# Nanobody design against oxalate decarboxylase OxdD

Target, oxalate decarboxylase OxdD from Bacillota: MKTERVENMCGGEGHVIIKHILGETELNGKCGLYAEVTLEPGCTLGYHEHHGESETYYILSGEGMYDDNGNSRAVKAGDVTYTPDNCGHGLLNTGLEDLVFMALIIKE

Starting nanobody, numbered sequentially along the chain: QVQLVESGGGSVQAGGSLRLSCAASGYYSSIYSIAWFRQAPGKGDERVAVIFIELGVGNYADSVKGRFTISQDNAKNTVYLQMNSLKPEDTALYYCASMNRGSKTANYDNWGQGTQVTVSS

In silico complex, binder last:
């Protein structure tokens, strides 16, 4: 498994730590991503749109402010978010601990 | 460069209230968030509250949730920490720190010197 650190991801603050559960071979052109993602406190996965795909977050721990297609709401451990094709989202760790979630991109 | 100066500390009886101020000078518009920390005797530093300036969103450590309120007055470049229902275990040096916009590391760039809060039984 590969772990990468992306600074200012999608124009967000700080960095995003991405632990890829599956590589390109295993994703087999069916999914764009299956990863465990960590936002340290104050870090943001910047707002971005999906085209030709959808993305699901499953929050494992921590809490944050989720931008759901322009509408903000709080998220916490156990919550699931879904961003359909041609919609956008972003996530800010508003908590004092790491915000950890699974990210899955399904291609259409 | 941002400079931070705390004020409002002092001595108070248990159950009392204090309001701390964190006055920022310099490029206030460059600040992404301001947090309050405390250092109690015999303990490590604890981040007790944070506010994200542009969003106006705040959050708190469990130890102070429901008792402390962080707020901002952007006209005065100041963040406040309203501390209610104070307990002796809240005794600490309280200081604020700021994180600049565009940070790659999400680390605090500027630190105040602190203001002492003492809560007696």
């Amino acid at each position: 498994m590969k772990t990468e650190r992306v600074e200012n991801m999608c124009g967000g603050e700080g960095h995003v730590i991405i632990k890829h559960i599956l590589g390109e071979t295993e994703l087999n052109g069916k999914c764009g991503l299956y990863a465990e993602v960590t936002l340290e406190p104050g870090c943001t996965l910047g707002y971005h749109e999906h085209h030709g795909e959808s993305e699901t977050y499953y929050i494992l721990s921590g809490e944050g402010m989720y931008d759901d297609n322009g509408n903000s709401r709080a998220v916490k451990a156990g919550d699931v978010t879904y961003t359909p094709d041609n919609c956008g989202h972003g996530l800010l760790n508003t908590g004092l601990e790491d915000l950890v979630f699974m990210a899955l991109i399904i291609k259409e | 460069q941002v400079q931070l100066v705390e004020s409002g500390g002092g001595s108070v009886q248990a159950g009392g209230s204090l309001r701390l101020s964190c006055a920022a000078s310099g490029y206030y518009s460059s600040i992404y968030s301001i947090a309050w920390f405390r250092q109690a005797p015999g303990k490590g530093d604890e981040r007790v509250a944070v506010i994200f300036i542009e969003l106006g969103v705040g959050n708190y450590a469990d130890s102070v949730k429901g008792r402390f309120t962080i707020s901002q007055d952007n006209a005065k470049n100041t963040v406040y920490l309203q501390m209610n229902s104070l307990k002796p275990e809240d005794t600490a040096l309280y200081y604020c720190a700021s994180m600049n916009r565009g940070s790659k590391t999400a680390n605090y760039d500027n630190w105040g010197q602190g203001t002492q809060v003492t809560v007696s039984s």

All structures and binding effects here are computed predictions that would need testing at the bench.

## 1. p.Lys104Asp

Upon p.Lys104Asp in CDR3, the complex was predicted to form far less readily. The binder's lysine had rested against target Glu7 in a salt bridge, while its backbone hydrogen-bonded to target His15. The variant could not be placed reliably, possibly because aspartate set a negative charge beside the glutamate. The starting sequence remained the working design.

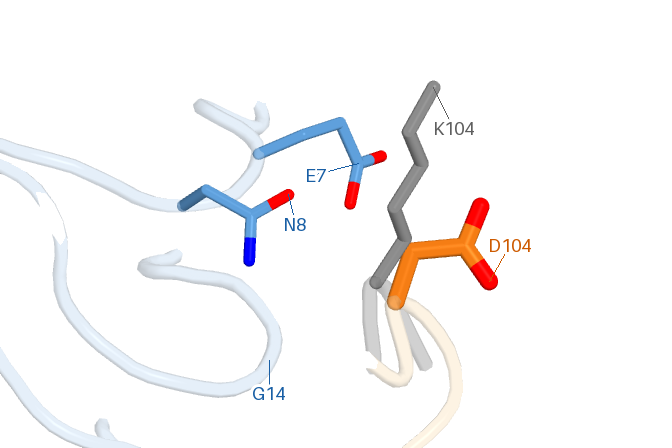
p.Lys104Asp near target Glu7, Asn8 and Gly14, with the old side chain gray, the new one orange and target residues blue. These views use one predicted model apiece and draw its polar contacts as dashes; the text follows the consensus of the predictions, so the two can differ.

## 2. p.Lys104Leu + p.Thr105Asn

Introducing p.Lys104Leu + p.Thr105Asn into CDR3 sharply lowered predicted affinity, leaving no dependable binding mode. Leucine could not pair with the charge of target Glu7, whereas binder Thr105 had only grazed target Arg5, Gly14 and His15. Losing lysine seemed the likelier cause, but neither replacement was tested alone. Both were dropped.

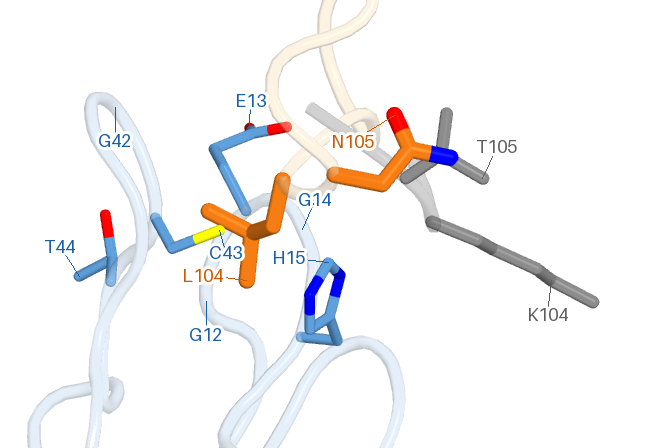
p.Lys104Leu + p.Thr105Asn overlaid on the earlier pose, near target Glu13, Gly14 and His15.

## 3. p.Thr105Ser

The computed verdict on p.Thr105Ser was essentially unchanged binding. Serine kept the hydroxyl and the same faint contact with target Arg5, Gly14 and His15, suggesting that threonine's methyl group added little. The working design kept Thr105.

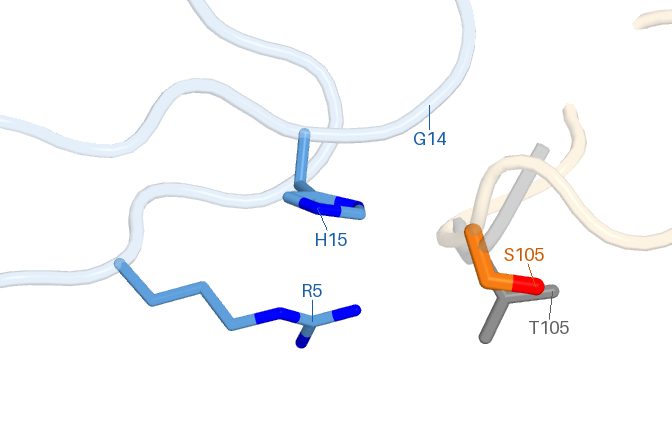
p.Thr105Ser beside target Arg5, Gly14 and His15.

## 4. p.Gly102Ser

The predicted effect of p.Gly102Ser on binding was negative. This CDR3 glycine had made a backbone hydrogen bond to target Glu13, and with serine the binder's placement became uncertain. Serine can offer the same backbone bond, so the contacts did not explain the loss. Glycine stayed.

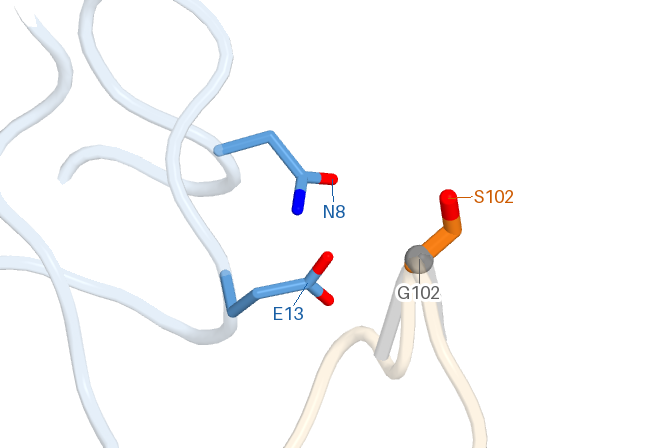
p.Gly102Ser overlaid on the earlier pose, near target Asn8 and Glu13.

## 5. p.Asn59Leu + p.Ala106Phe

Checked in silico, p.Asn59Leu + p.Ala106Phe looked like a major downgrade. In CDR2, Asn59 had hydrogen-bonded to target Glu63 and the backbone of target Thr94, which leucine's side chain cannot do. In CDR3, Ala106 had brushed target Gly14, Pro41 and Cys43, where a phenyl ring might not fit. No convincing complex emerged, and either replacement could have been responsible. Neither was kept.

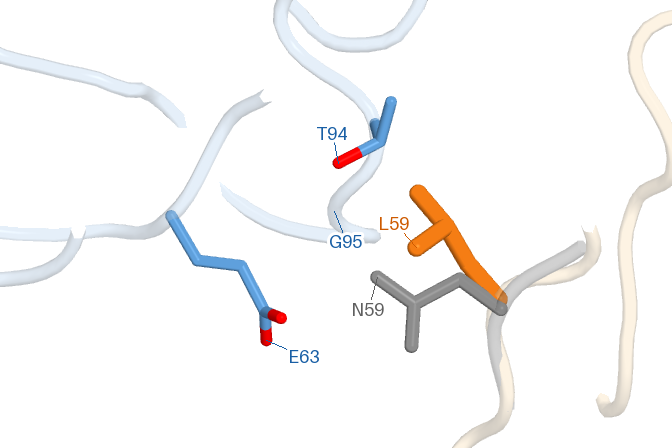
p.Asn59Leu overlaid on the earlier pose, near target Glu63, Thr94 and Gly95.

## 6. p.Lys104Trp

With p.Lys104Trp, the modelled complex formed far less readily. No trustworthy pose remained once a rigid, uncharged ring replaced the binder's lysine beside target Glu7. Together with the aspartate and leucine variants, this suggested a preference for a long, flexible, positive side chain. Lys104 was retained.

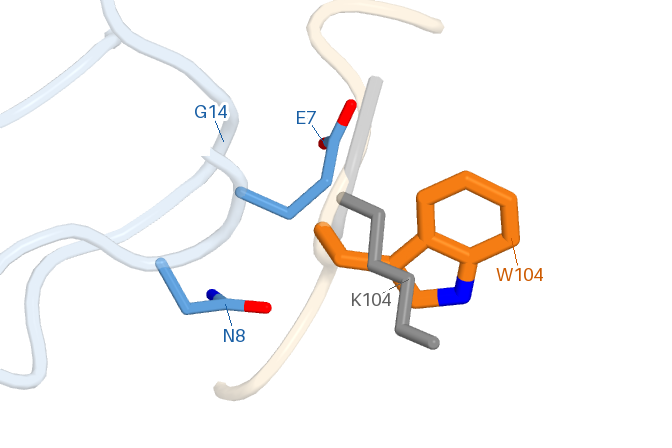
p.Lys104Trp near target Glu7, Asn8 and Gly14.

## 7. p.Asn59Asp

Introducing p.Asn59Asp into CDR2 greatly lowered expected affinity and left the pose unresolved. Aspartate has nearly the shape of asparagine, but trades the amide's hydrogen-bond donor for a negative charge. That probably turned a bond with target Glu63 into repulsion. The working design kept Asn59.

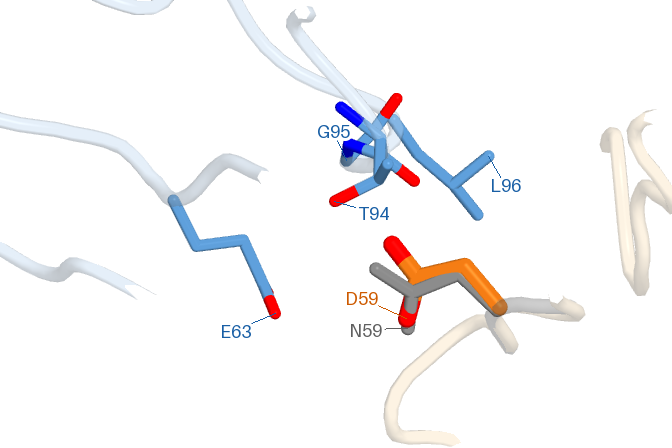
p.Asn59Asp overlaid on the earlier pose, near target Glu63, Thr94 and Leu96.

## 8. p.Ser33Asn

The verdict on p.Ser33Asn in CDR1 was improved predicted binding. Neither residue touched the target consistently, so the benefit was presumably indirect. In CDR2, Val57 now lay against target Thr94, and Asn59 against target Gly95 and Leu96. Binder Lys104 lost its salt bridge to target Glu7, suggesting that this bond alone did not account for lysine's value. The variant became the working design.

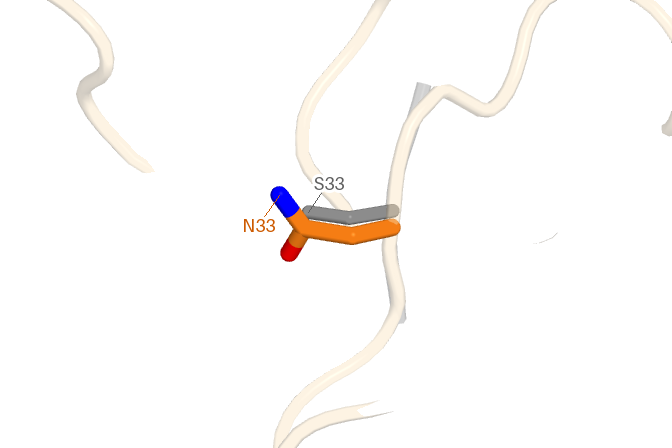
p.Ser33Asn, with no target residue near enough to be drawn.

## 9. p.Gly102Ser

On the design carrying Asn33, the computed effect of p.Gly102Ser was strongly negative. Serine preserved the binder's backbone hydrogen bond to target Glu13, so the contacts again offered no explanation. The replacement was discarded.

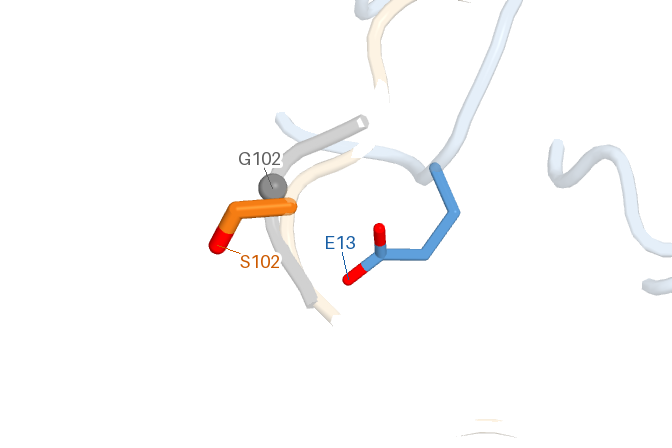
p.Gly102Ser beside target Glu13.

## 10. p.Phe52Leu

In silico, p.Phe52Leu in CDR2 looked like a large downgrade. The phenyl ring had covered target Gly42, Leu92 and Thr94, and without it the binder had no credible placement. Leucine is hydrophobic too, but probably lacked the broad, flat face suited to this patch. Phe52 stayed.

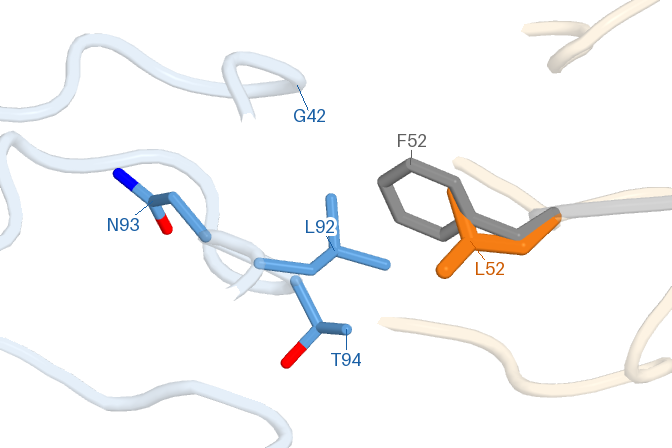
p.Phe52Leu overlaid on the earlier pose, near target Gly42, Leu92 and Thr94.

## 11. p.Leu55Ile

Upon p.Leu55Ile in CDR2, the complex was predicted to form about as readily. Both isomers only skimmed target Leu92, so the position of the side-chain branch apparently mattered little. The working design kept leucine.

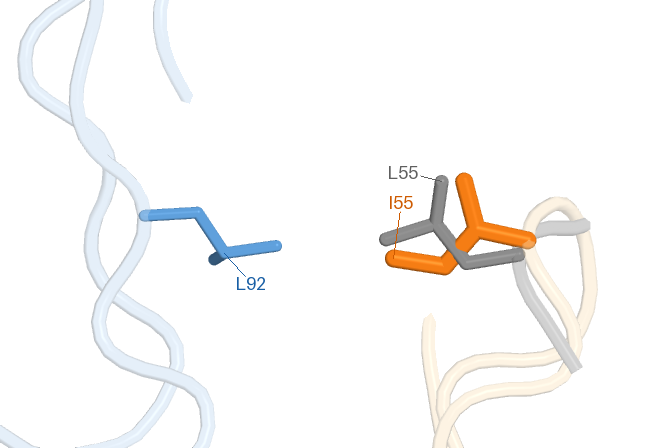
p.Leu55Ile beside target Leu92.

## 12. p.Val57Thr

Introducing p.Val57Thr into CDR2 steeply lowered modelled affinity. Valine had leaned on target Thr94, whereas the variant gave no reliable pose. Threonine is similar in shape but swaps a methyl for a hydroxyl, which may have been costly to bury at a nonpolar contact. Val57 was retained.

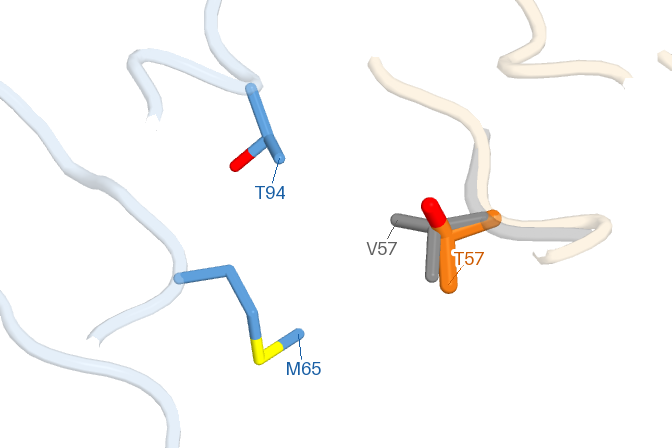
p.Val57Thr overlaid on the earlier pose, near target Met65 and Thr94.

## 13. p.Ser29Ala + p.Met99Gln

The predicted verdict on p.Ser29Ala + p.Met99Gln was greatly improved binding. Position 29 in CDR1 made no lasting target contact before or after. In CDR3, Met99 had made none either, but glutamine's amide hydrogen-bonded to the backbone of target Pro41.

Elsewhere, binder Tyr32 gained packing against target Leu92 and lost its hydrogen bond to the target's Gly42 backbone. Binder Ala106 settled against target Glu40, while binder Val57 and Asn59 lost their packing with target Thr94 and Gly95, respectively. The glutamine bond was a plausible source of the gain, although the replacements were never separated. Both entered the working design.

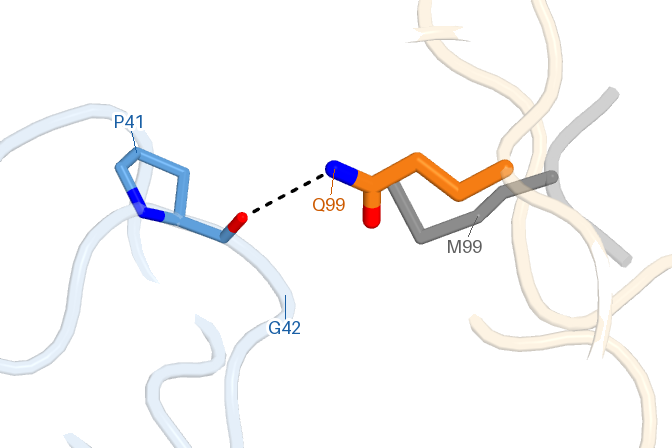
p.Met99Gln beside target Pro41 and Gly42.

## 14. p.Gly102Gln

The modelled effect of p.Gly102Gln on binding was roughly neutral, and the backbone hydrogen bond to target Glu13 persisted. Tolerance of glutamine argued against simple crowding as the reason serine had fared badly, though the working design had changed in between. Gly102 stayed.

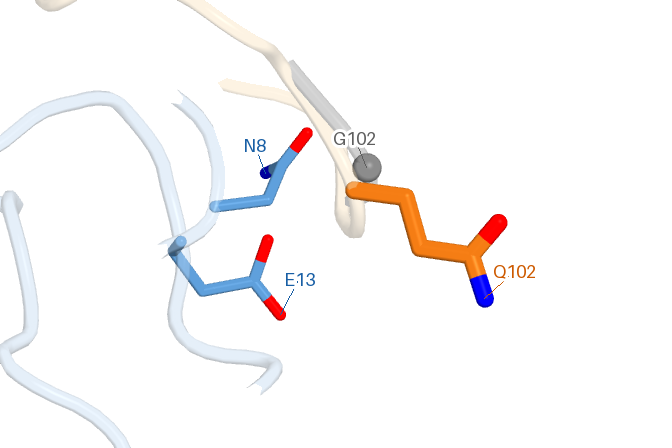
p.Gly102Gln near target Asn8 and Glu13.

## 15. p.Tyr32His

Checked computationally, p.Tyr32His in CDR1 looked like an upgrade. Histidine kept tyrosine's packing against target Glu13 and Leu92, but exchanged a hydrogen bond to target Thr44 for one to the backbone of target Gly42. The smaller ring may have placed its donor more favorably while preserving an aromatic surface. His32 was carried forward.

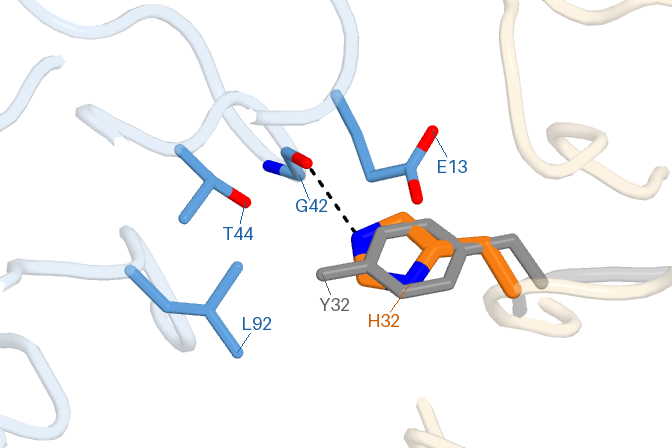
p.Tyr32His among target Glu13, Gly42, Thr44 and Leu92.

## 16. p.Phe52Trp

With p.Phe52Trp, the complex was expected to form far less readily. Tryptophan still covered target Gly42, Leu92 and Thr94, and binder His32 and Val50 even gained packing against target Gly42 and Leu96, respectively. These contacts did not explain the drop, but alongside the leucine result it suggested a site closely matched to phenylalanine, which was kept.

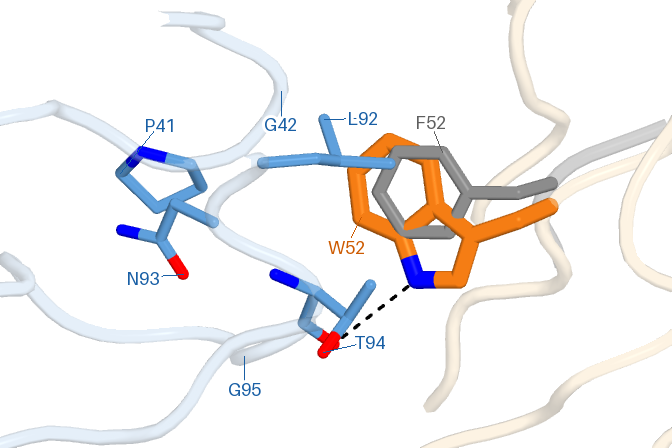
p.Phe52Trp near target Gly42, Leu92 and Thr94.

## 17. p.Asn107Pro

Introducing p.Asn107Pro into CDR3 sharply lowered predicted affinity. Asparagine had made no persistent target contact; proline lightly touched target Pro41, and the binder shifted. Framework Arg47 lost its packing against target Pro41, and its hydrogen bond moved along the target backbone from Leu96 to Thr94. Binder His32 traded packing with target Leu92 for Gly42, and binder Asn59 gained packing with target Thr94. Proline's constrained backbone may have reshaped the loop and displaced the interface. The replacement was dropped.

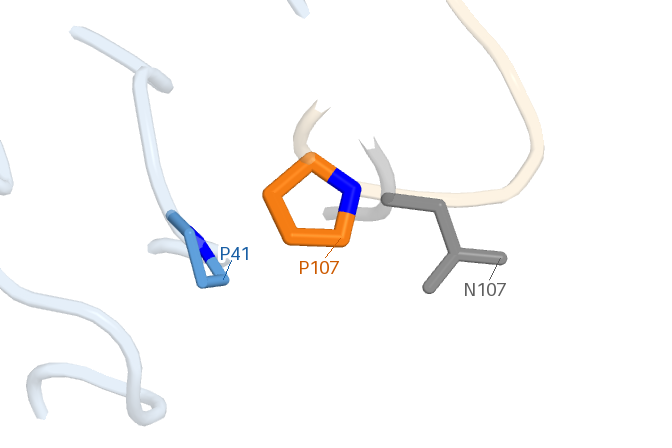
p.Asn107Pro near target Pro41, with the previous binder overlaid on the new pose.

## Final design

The best design was variant 15, carrying p.Ser29Ala + p.Tyr32His + p.Ser33Asn + p.Met99Gln. It was predicted to bind far better than the starting nanobody, with a confidently modelled interface.

Final sequence: QVQLVESGGGSVQAGGSLRLSCAASGYYASIHNIAWFRQAPGKGDERVAVIFIELGVGNYADSVKGRFTISQDNAKNTVYLQMNSLKPEDTALYYCASQNRGSKTANYDNWGQGTQVTVSS

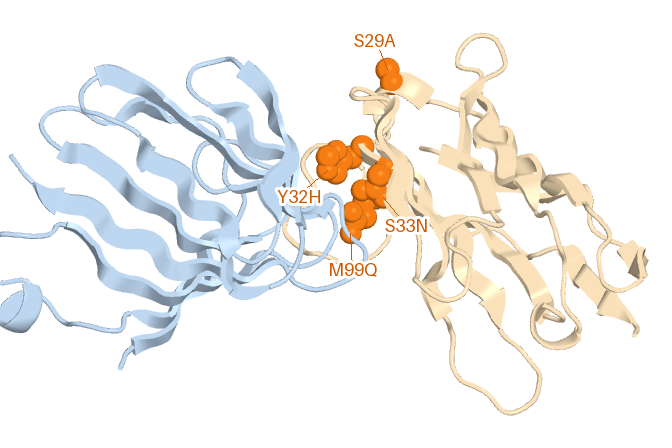
The final complex, with the target pale blue, the binder pale orange and side chains that differ from the start as orange spheres.

## What this target wants from a binder

Around target Gly42, Leu92 and Thr94, the predictions favored closely fitting rings, with phenylalanine at binder position 52 and histidine at 32. Nearby they preferred nonpolar Val57 and accepted leucine or isoleucine at 55. They also favored neutral amides: binder Asn59 for target Glu63 and the Thr94 backbone, and probably Gln99, introduced together with Ala29, for the target's Pro41 backbone. Binder Asn33 helped without steady contact.

Framework Arg47 supported the final interface at target Pro41 and Leu96. The backbone of binder residues 102 to 104 bonded to target Arg5, Asn8, Glu13 and Gly14, with lysine preferred at 104 beside target Glu7.

The predictions argued against acidic residues at binder positions 59 and 104, where the target presents glutamates. They also disfavored leucine or tryptophan at 52, threonine at 57, serine at 102, tryptophan at 104 and proline at 107.